Interviewer: The target is the acetone carboxylase gamma subunit from Bacillales.

Target sequence: MPTYERKMIEELVDGKLSFRQVHKILSSFKDADRFDQYVSILQERVPYDDKIIMPYGLHLNIVAKETGERIVKCDCGHEFCEYTTNWKLFANVYVRDTEEKIMEVYPKFMGCDPKWMHLREFYCPSCFTMLEVEAVPPGYPFIFDFQPDIEAYYENWLNRPVPTP

Starting binder: MELTEEELEFILEFVKKQLIKIELIGPPSPFPYVDVDMEIEEEEDPDGNLIVIVNVTIIAEGNGEKEIFRRRYVFKRKKEN

The predicted pose of the binder on its target:
Amino acid sequence: MPTYERKMIEELVDGKLSFRQVHKILSSFKDADRFDQYVSILQERVPYDDKIIMPYGLHLNIVAKETGERIVKCDCGHEFCEYTTNWKLFANVYVRDTEEKIMEVYPKFMGCDPKWMHLREFYCPSCFTMLEVEAVPPGYPFIFDFQPDIEAYYENWLNRPVPTP
Amino acid sequence: MELTEEELEFILEFVKKQLIKIELIGPPSPFPYVDVDMEIEEEEDPDGNLIVIVNVTIIAEGNGEKEIFRRRYVFKRKKEN
């Protein structure tokens, strides 16, 4: 039996839940049924038929291609790369490296000193959704912050093989 | 805490989005217990700017195993005359 109703999980995915509700869900036991709810909900909302095998970010998923490749895709269907490569290398990047650029879209307190930190925004090249923002020192490499072991997720945590198309 | 209501709302929305991301991409249980702690620290840098550090700690444990996952977010407000 899933811990949470599907509608609640849909609202989580849509960002409609309060901070307290999100915190409570994250702090509670996460069962395999919740993973299946996430994948099911995400699959219904994307315009592509490629099978989502794992969520990857707020607008990003890993899909299994018939070729055997496992590709990071935007919700809109844009394909970036195999999940073992940093998808940010294929995104449209806008660097906010001056106070004026930072203040265009961010509150004053998010406005870092450009000598010490830049804001880097990563956009989908196809639908222009902002997928990620980094606050990093000038010249810092693009952070590759999620490199899942897909087999471990399925075999060790879900007790089943990774799906094939 | 000298944070304005608007600044606090921004921080909370930012952290909420990060928690949703972590919930989506985090491993499915075998851990029957997951705890999330958030700590907000305020500092002043040498130029008098307010530095806000948000530490998020996620502890997952069960079956004699334990994993700790940490994220640190830093925000800065320039001193005003």

Designer: All structures and outcomes here are computed, and none has been tested experimentally.

Interviewer: What happens on changing the binder's loop proline 27 to phenylalanine?

Designer: It is predicted to improve binding and becomes the current lead. Proline rests against target Tyr153 and Trp157, whereas phenylalanine meets target Phe146. Binder Pro32 also gains a backbone hydrogen bond with target Lys30, so aromatic packing and a repositioned loop may both help.

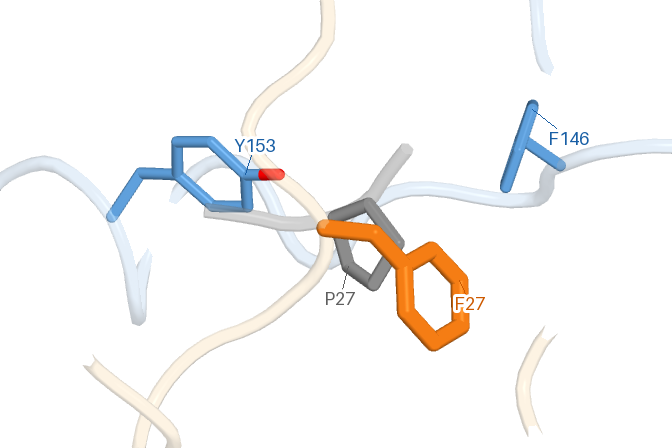
Proline 27 to phenylalanine near target Phe146 and Tyr153, superimposed, with the old side chain gray, the new orange and target residues blue. Only one of the repeated predictions is pictured each time, with dashes for its possible hydrogen bonds; the text goes by what most predictions agree on, which may be fewer bonds.

Interviewer: And glutamate 23 to aspartate with isoleucine 25 to phenylalanine, both in the helix?

Designer: That variant ranks worse. The shorter aspartate loses glutamate's salt bridge with target Arg34 and hydrogen bond to target Tyr38. Phenylalanine gives up isoleucine's packing against target Tyr56 and Phe146. Either loss could be responsible.

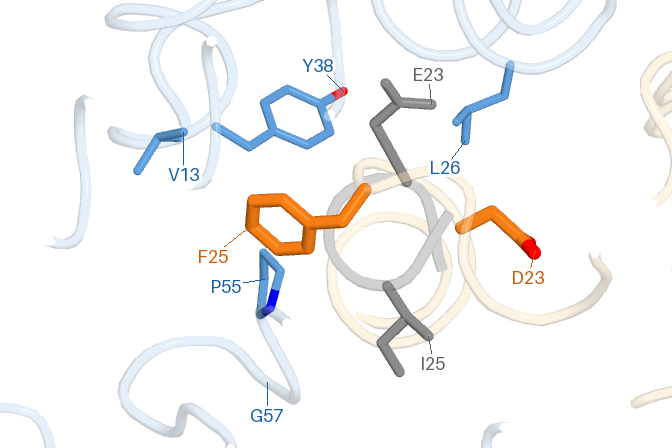
Glutamate 23 to aspartate and isoleucine 25 to phenylalanine, superimposed, near target Leu26, Tyr38, Pro55 and Gly57.

Interviewer: What about isoleucine 20 to tyrosine, in the same helix?

Designer: It is inferior by the score. Isoleucine touches target Val22 and Leu58. Tyrosine leaves Val22 and hydrogen-bonds to the target backbone at Leu12, Val13 and Asp14, but binder Lys16 loses its bond to target Gly15. The ring may be too bulky here.

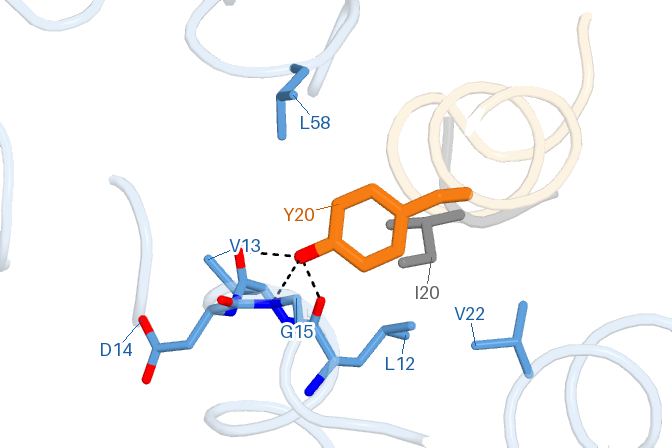
Isoleucine 20 to tyrosine among target Leu12, Val13, Asp14, Val22 and Leu58.

Interviewer: Glutamate 23 to threonine, together with arginine 72 to alanine?

Designer: The pair is predicted to impair binding severely. Threonine keeps a backbone-mediated hydrogen bond with target Arg34 but loses the salt bridge and the bond to target Tyr38. Position 72, in the third strand, has no lasting target contact either way, so suspicion falls on threonine.

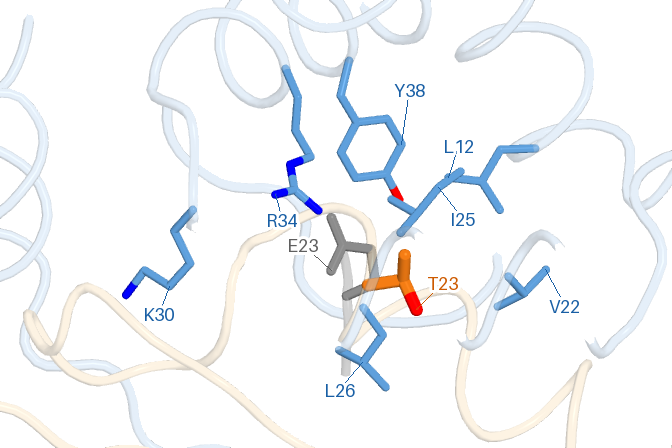
Glutamate 23 to threonine near target Leu26, Arg34 and Tyr38.

Interviewer: How does serine 29 to tryptophan fare in the loop?

Designer: It is predicted to be neutral, so serine stays. Serine only grazes target Ala152 and Tyr153, while tryptophan lies against target Asn156 and Trp157. The added contact brings no evident benefit.

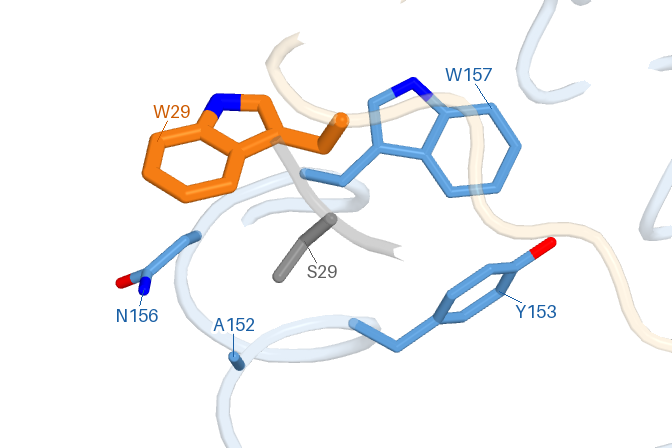
Serine 29 to tryptophan beside target Ala152, Tyr153, Asn156 and Trp157.

Interviewer: And valine 36 to glutamine, in the first strand?

Designer: That ranks far worse. Valine sits against target His23 and Leu26, and glutamine keeps only Leu26. A flexible polar side chain probably suits this patch poorly, and valine's branched shape also favors strands.

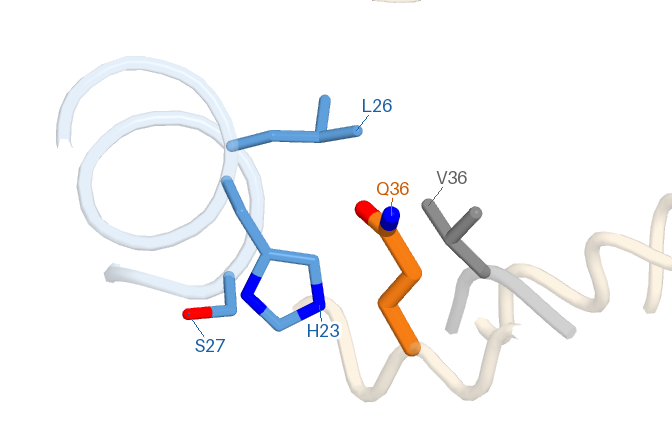
Valine 36 to glutamine beside target His23, Leu26 and Ser27.

Interviewer: What about valine 36 to asparagine?

Designer: It is predicted to be strongly deleterious. Asparagine hydrogen-bonds to target His23 and Ser27 and still touches Leu26, but no longer packs against His23. Polar bonds apparently cannot replace hydrophobic packing here.

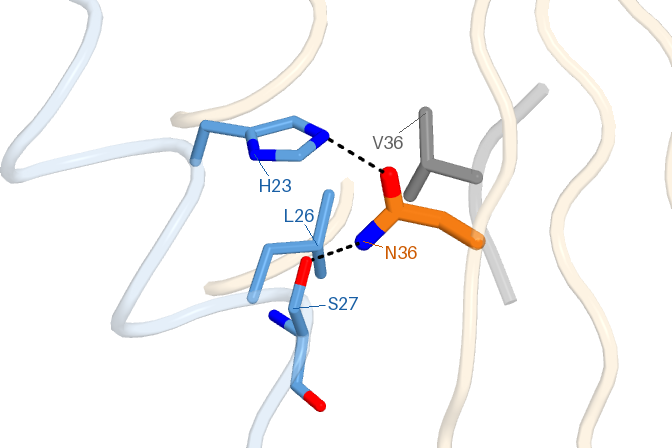
Valine 36 to asparagine beside target His23, Leu26 and Ser27.

Interviewer: Lysine 78 to asparagine, in the terminal loop?

Designer: It ranks about the same, and lysine stays. The salt bridge with target Glu99 gives way to a hydrogen bond to the backbone of target Pro107 and contact with target Lys108. The exchange may simply balance out.

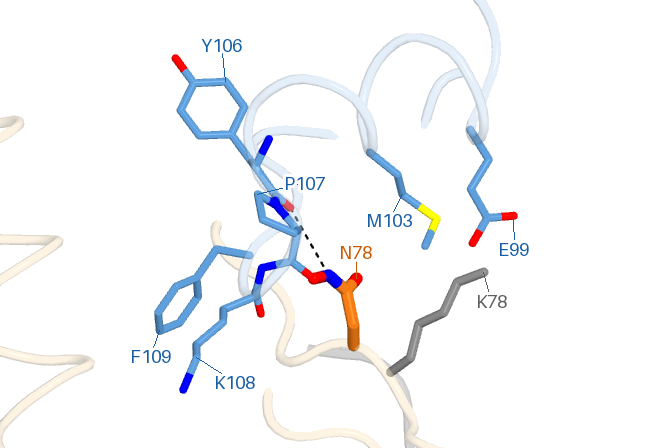
Lysine 78 to asparagine near target Glu99, Pro107 and Lys108.

Interviewer: And leucine 3 to methionine, ahead of the helix?

Designer: It is level by the score and is not kept. Neither side chain makes lasting contact with the target, which likely explains the indifference.

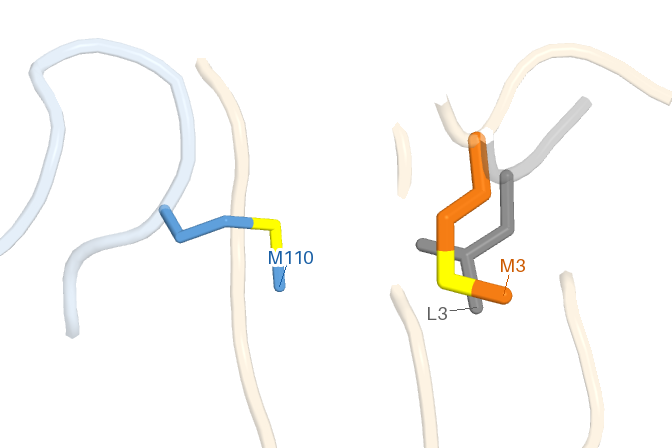
Leucine 3 to methionine, shown with target Met110.

Interviewer: What does glutamate 23 to threonine do alone?

Designer: It is predicted to diminish binding sharply, so the change at 72 is not needed for a large drop. Threonine still touches target Ile25 and Leu26, but is uncharged and evidently too short to replace glutamate against target Arg34 and Tyr38.

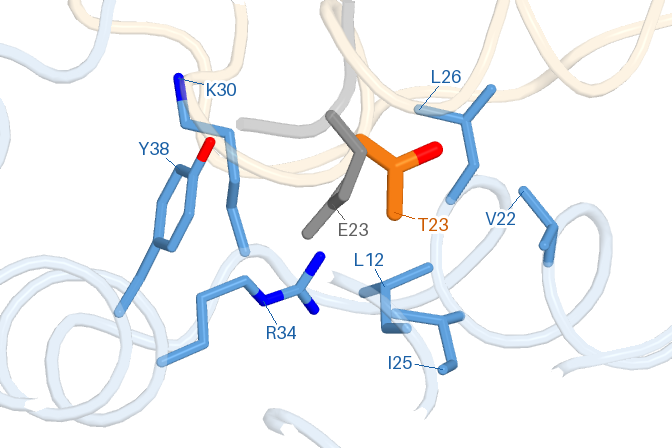
Glutamate 23 to threonine near target Ile25, Leu26, Arg34 and Tyr38.

Interviewer: Back in the loop, phenylalanine 27 to leucine with proline 28 to lysine?

Designer: This variant is inferior by the score. Leucine loses the packing against target Phe146 and makes a backbone-mediated bond with target Tyr153. Lysine, where proline had no lasting contact, bonds backbone to backbone with target Asp149. Losing the aromatic ring or proline's stiffness could each matter.

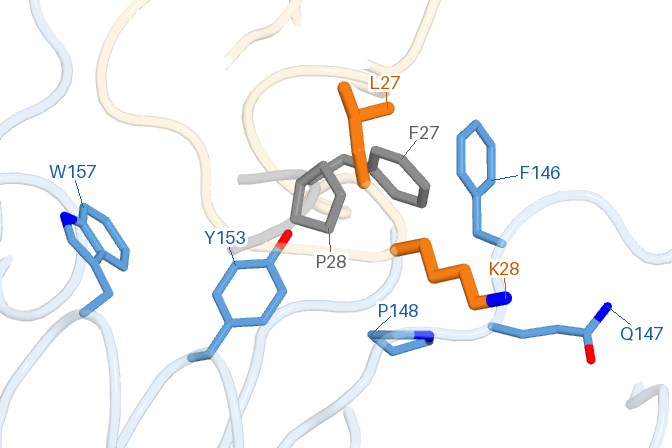
Phenylalanine 27 to leucine and proline 28 to lysine near target Phe146, Tyr153 and Trp157.

Interviewer: How about glycine 26 to glutamate, just past the helix?

Designer: It is predicted to impair binding. Glycine only brushes target Lys30 and Tyr153. Glutamate reaches target Phe146 but brings its negative charge close to target Asp145, which loses its salt bridge with binder Arg71. Repulsion is a plausible cause.

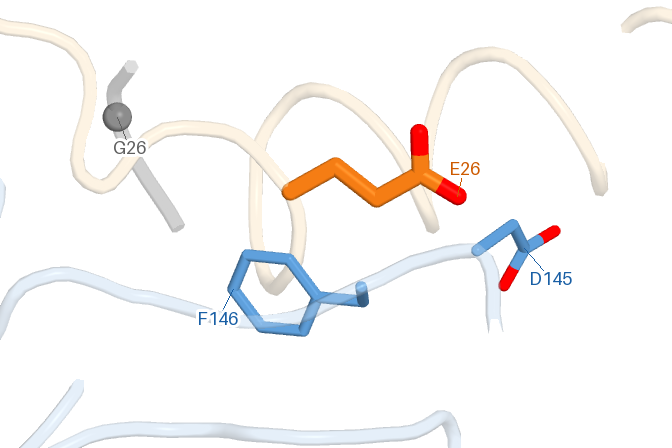
Glycine 26 to glutamate, superimposed, beside target Asp145 and Phe146.

Interviewer: Isoleucine 25 to glycine, along with phenylalanine 69 to lysine?

Designer: The pair is predicted to boost binding, and both changes enter the current lead. Glycine gives up isoleucine's packing against target Tyr56 and Phe146, but binder Leu24 gains a backbone hydrogen bond with Tyr56 and contact with target Gly57. Removing the side chain may let the helix end settle closer. Position 69, in the third strand, has no lasting target contact before or after, though neither change is tested alone.

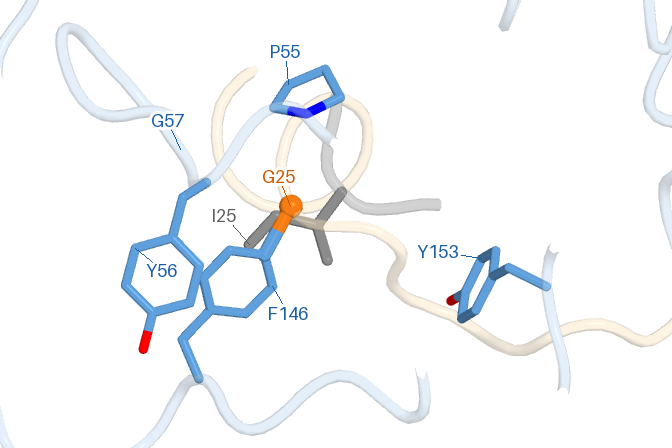
Isoleucine 25 to glycine near target Pro55, Tyr56, Gly57 and Phe146.

Interviewer: What about isoleucine 20 to phenylalanine?

Designer: It is far inferior by the score. Isoleucine now nestles against target Leu12 and Val22. Phenylalanine keeps Leu12 and trades Val22 for target Val13 and Leu58, while binder Leu24 comes off target Gly57. As with tyrosine, the ring seems too large.

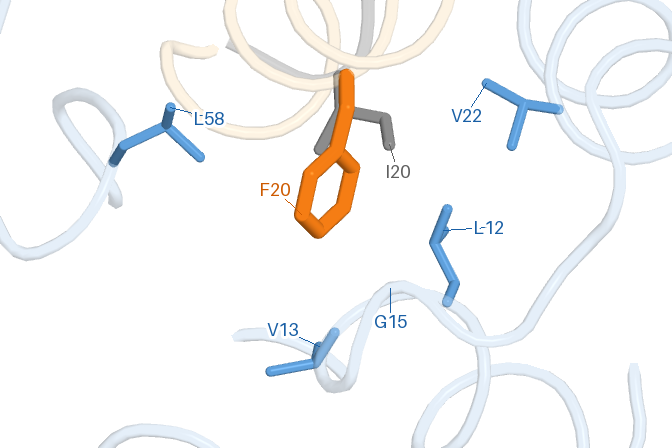
Isoleucine 20 to phenylalanine among target Leu12, Val13, Val22 and Leu58.

Interviewer: And glutamate 23 to valine?

Designer: It ranks much worse. Valine retains contact with target Leu26 but cannot make the polar bonds to target Arg34 and Tyr38. Binder Leu24 also loses its backbone bond with target Tyr56, suggesting that glutamate helps hold the helix end in place.

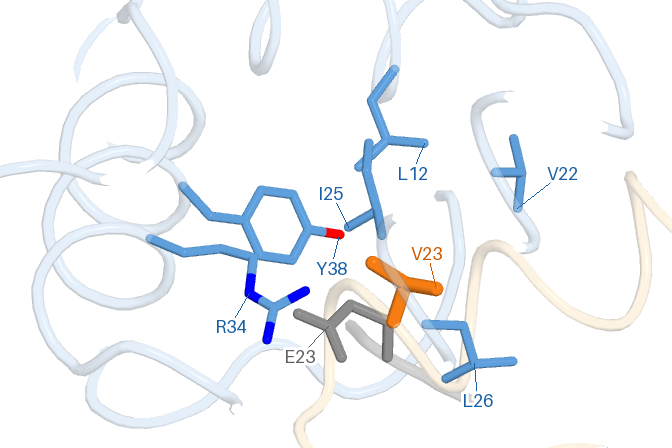
Glutamate 23 to valine near target Leu26, Arg34 and Tyr38.

Interviewer: Lysine 16 to phenylalanine in the helix, with serine 29 to phenylalanine?

Designer: Together they are predicted to be highly deleterious. Phenylalanine 16 still lies against target Phe19 and Val22, but loses lysine's hydrogen bonds to the backbone of target Gly15 and Leu17. Phenylalanine 29 exchanges a backbone-mediated bond with target Lys30 for contact with target Asp149 and Ala152. Tryptophan's earlier neutrality at 29 points toward position 16, without proving it.

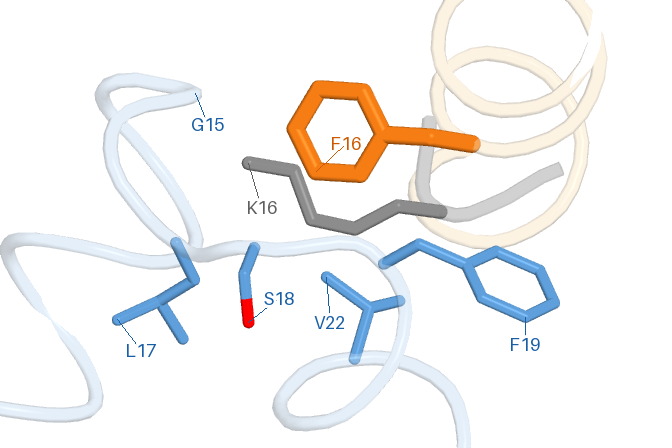
Lysine 16 to phenylalanine near target Gly15, Leu17, Phe19 and Val22.

Interviewer: And valine 36 to isoleucine?

Designer: It is predicted to be beneficial and becomes the current lead. Like valine, isoleucine packs against target His23 and Leu26. A backbone-mediated bond with target Ser27 goes, while binder Tyr33 gains contact with target Ser28. The extra carbon may fill the patch better while preserving a branched, hydrophobic shape.

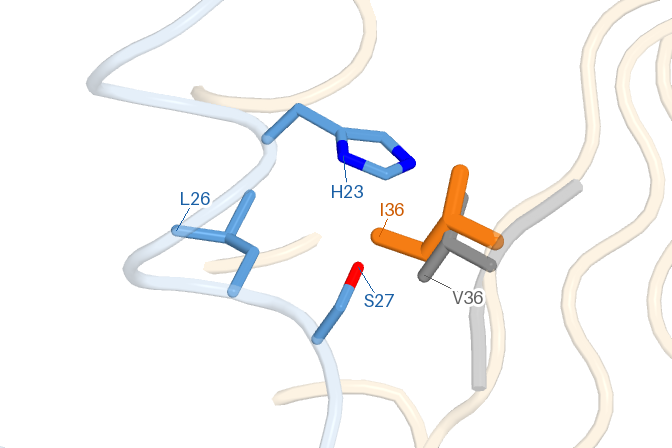
Valine 36 to isoleucine beside target His23, Leu26 and Ser27.

Interviewer: Which design is best overall?

Designer: That last variant, which ranks far better than the start and has a confidently predicted interface. It carries isoleucine 25 to glycine, proline 27 to phenylalanine, valine 36 to isoleucine and phenylalanine 69 to lysine.

Final binder: MELTEEELEFILEFVKKQLIKIELGGFPSPFPYVDIDMEIEEEEDPDGNLIVIVNVTIIAEGNGEKEIKRRRYVFKRKKEN

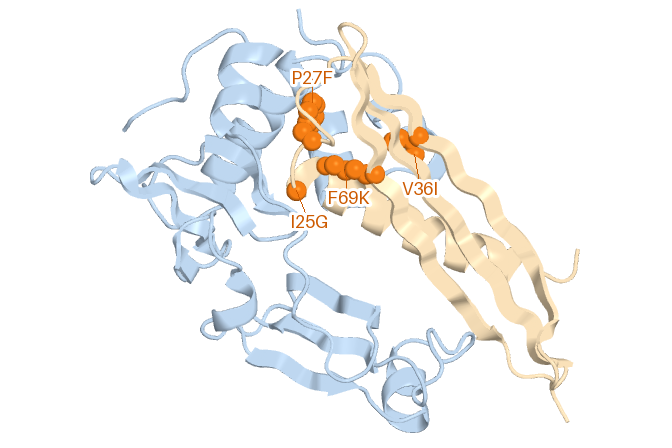
The final complex, with the target pale blue, the binder pale orange and side chains differing from the start as orange spheres.

Interviewer: What does this target want from a binder?

Designer: The predictions favor a long acidic side chain at binder position 23, reaching target Arg34 and Tyr38. They favor branched hydrophobic residues at 20, against target Leu12 and Val22, and at 36, against target His23 and Leu26. Lysine at 16 and glycine at 25 look suitable, though that evidence comes from paired changes. Phenylalanine is preferred to proline at 27, although it has no lasting target contact in the final model.

Other modelled contacts go untested: binder Leu12, Val15, Leu19 and Met38 surround target Phe19, and binder Phe10, Ile11 and Phe75 meet target Phe109.

The predictions argue against short replacements at 23, aromatic rings at 20, polar amides at 36 and an acid at 26, near target Asp145. New contacts alone are a poor guide, since several variants gain hydrogen bonds and still rank worse.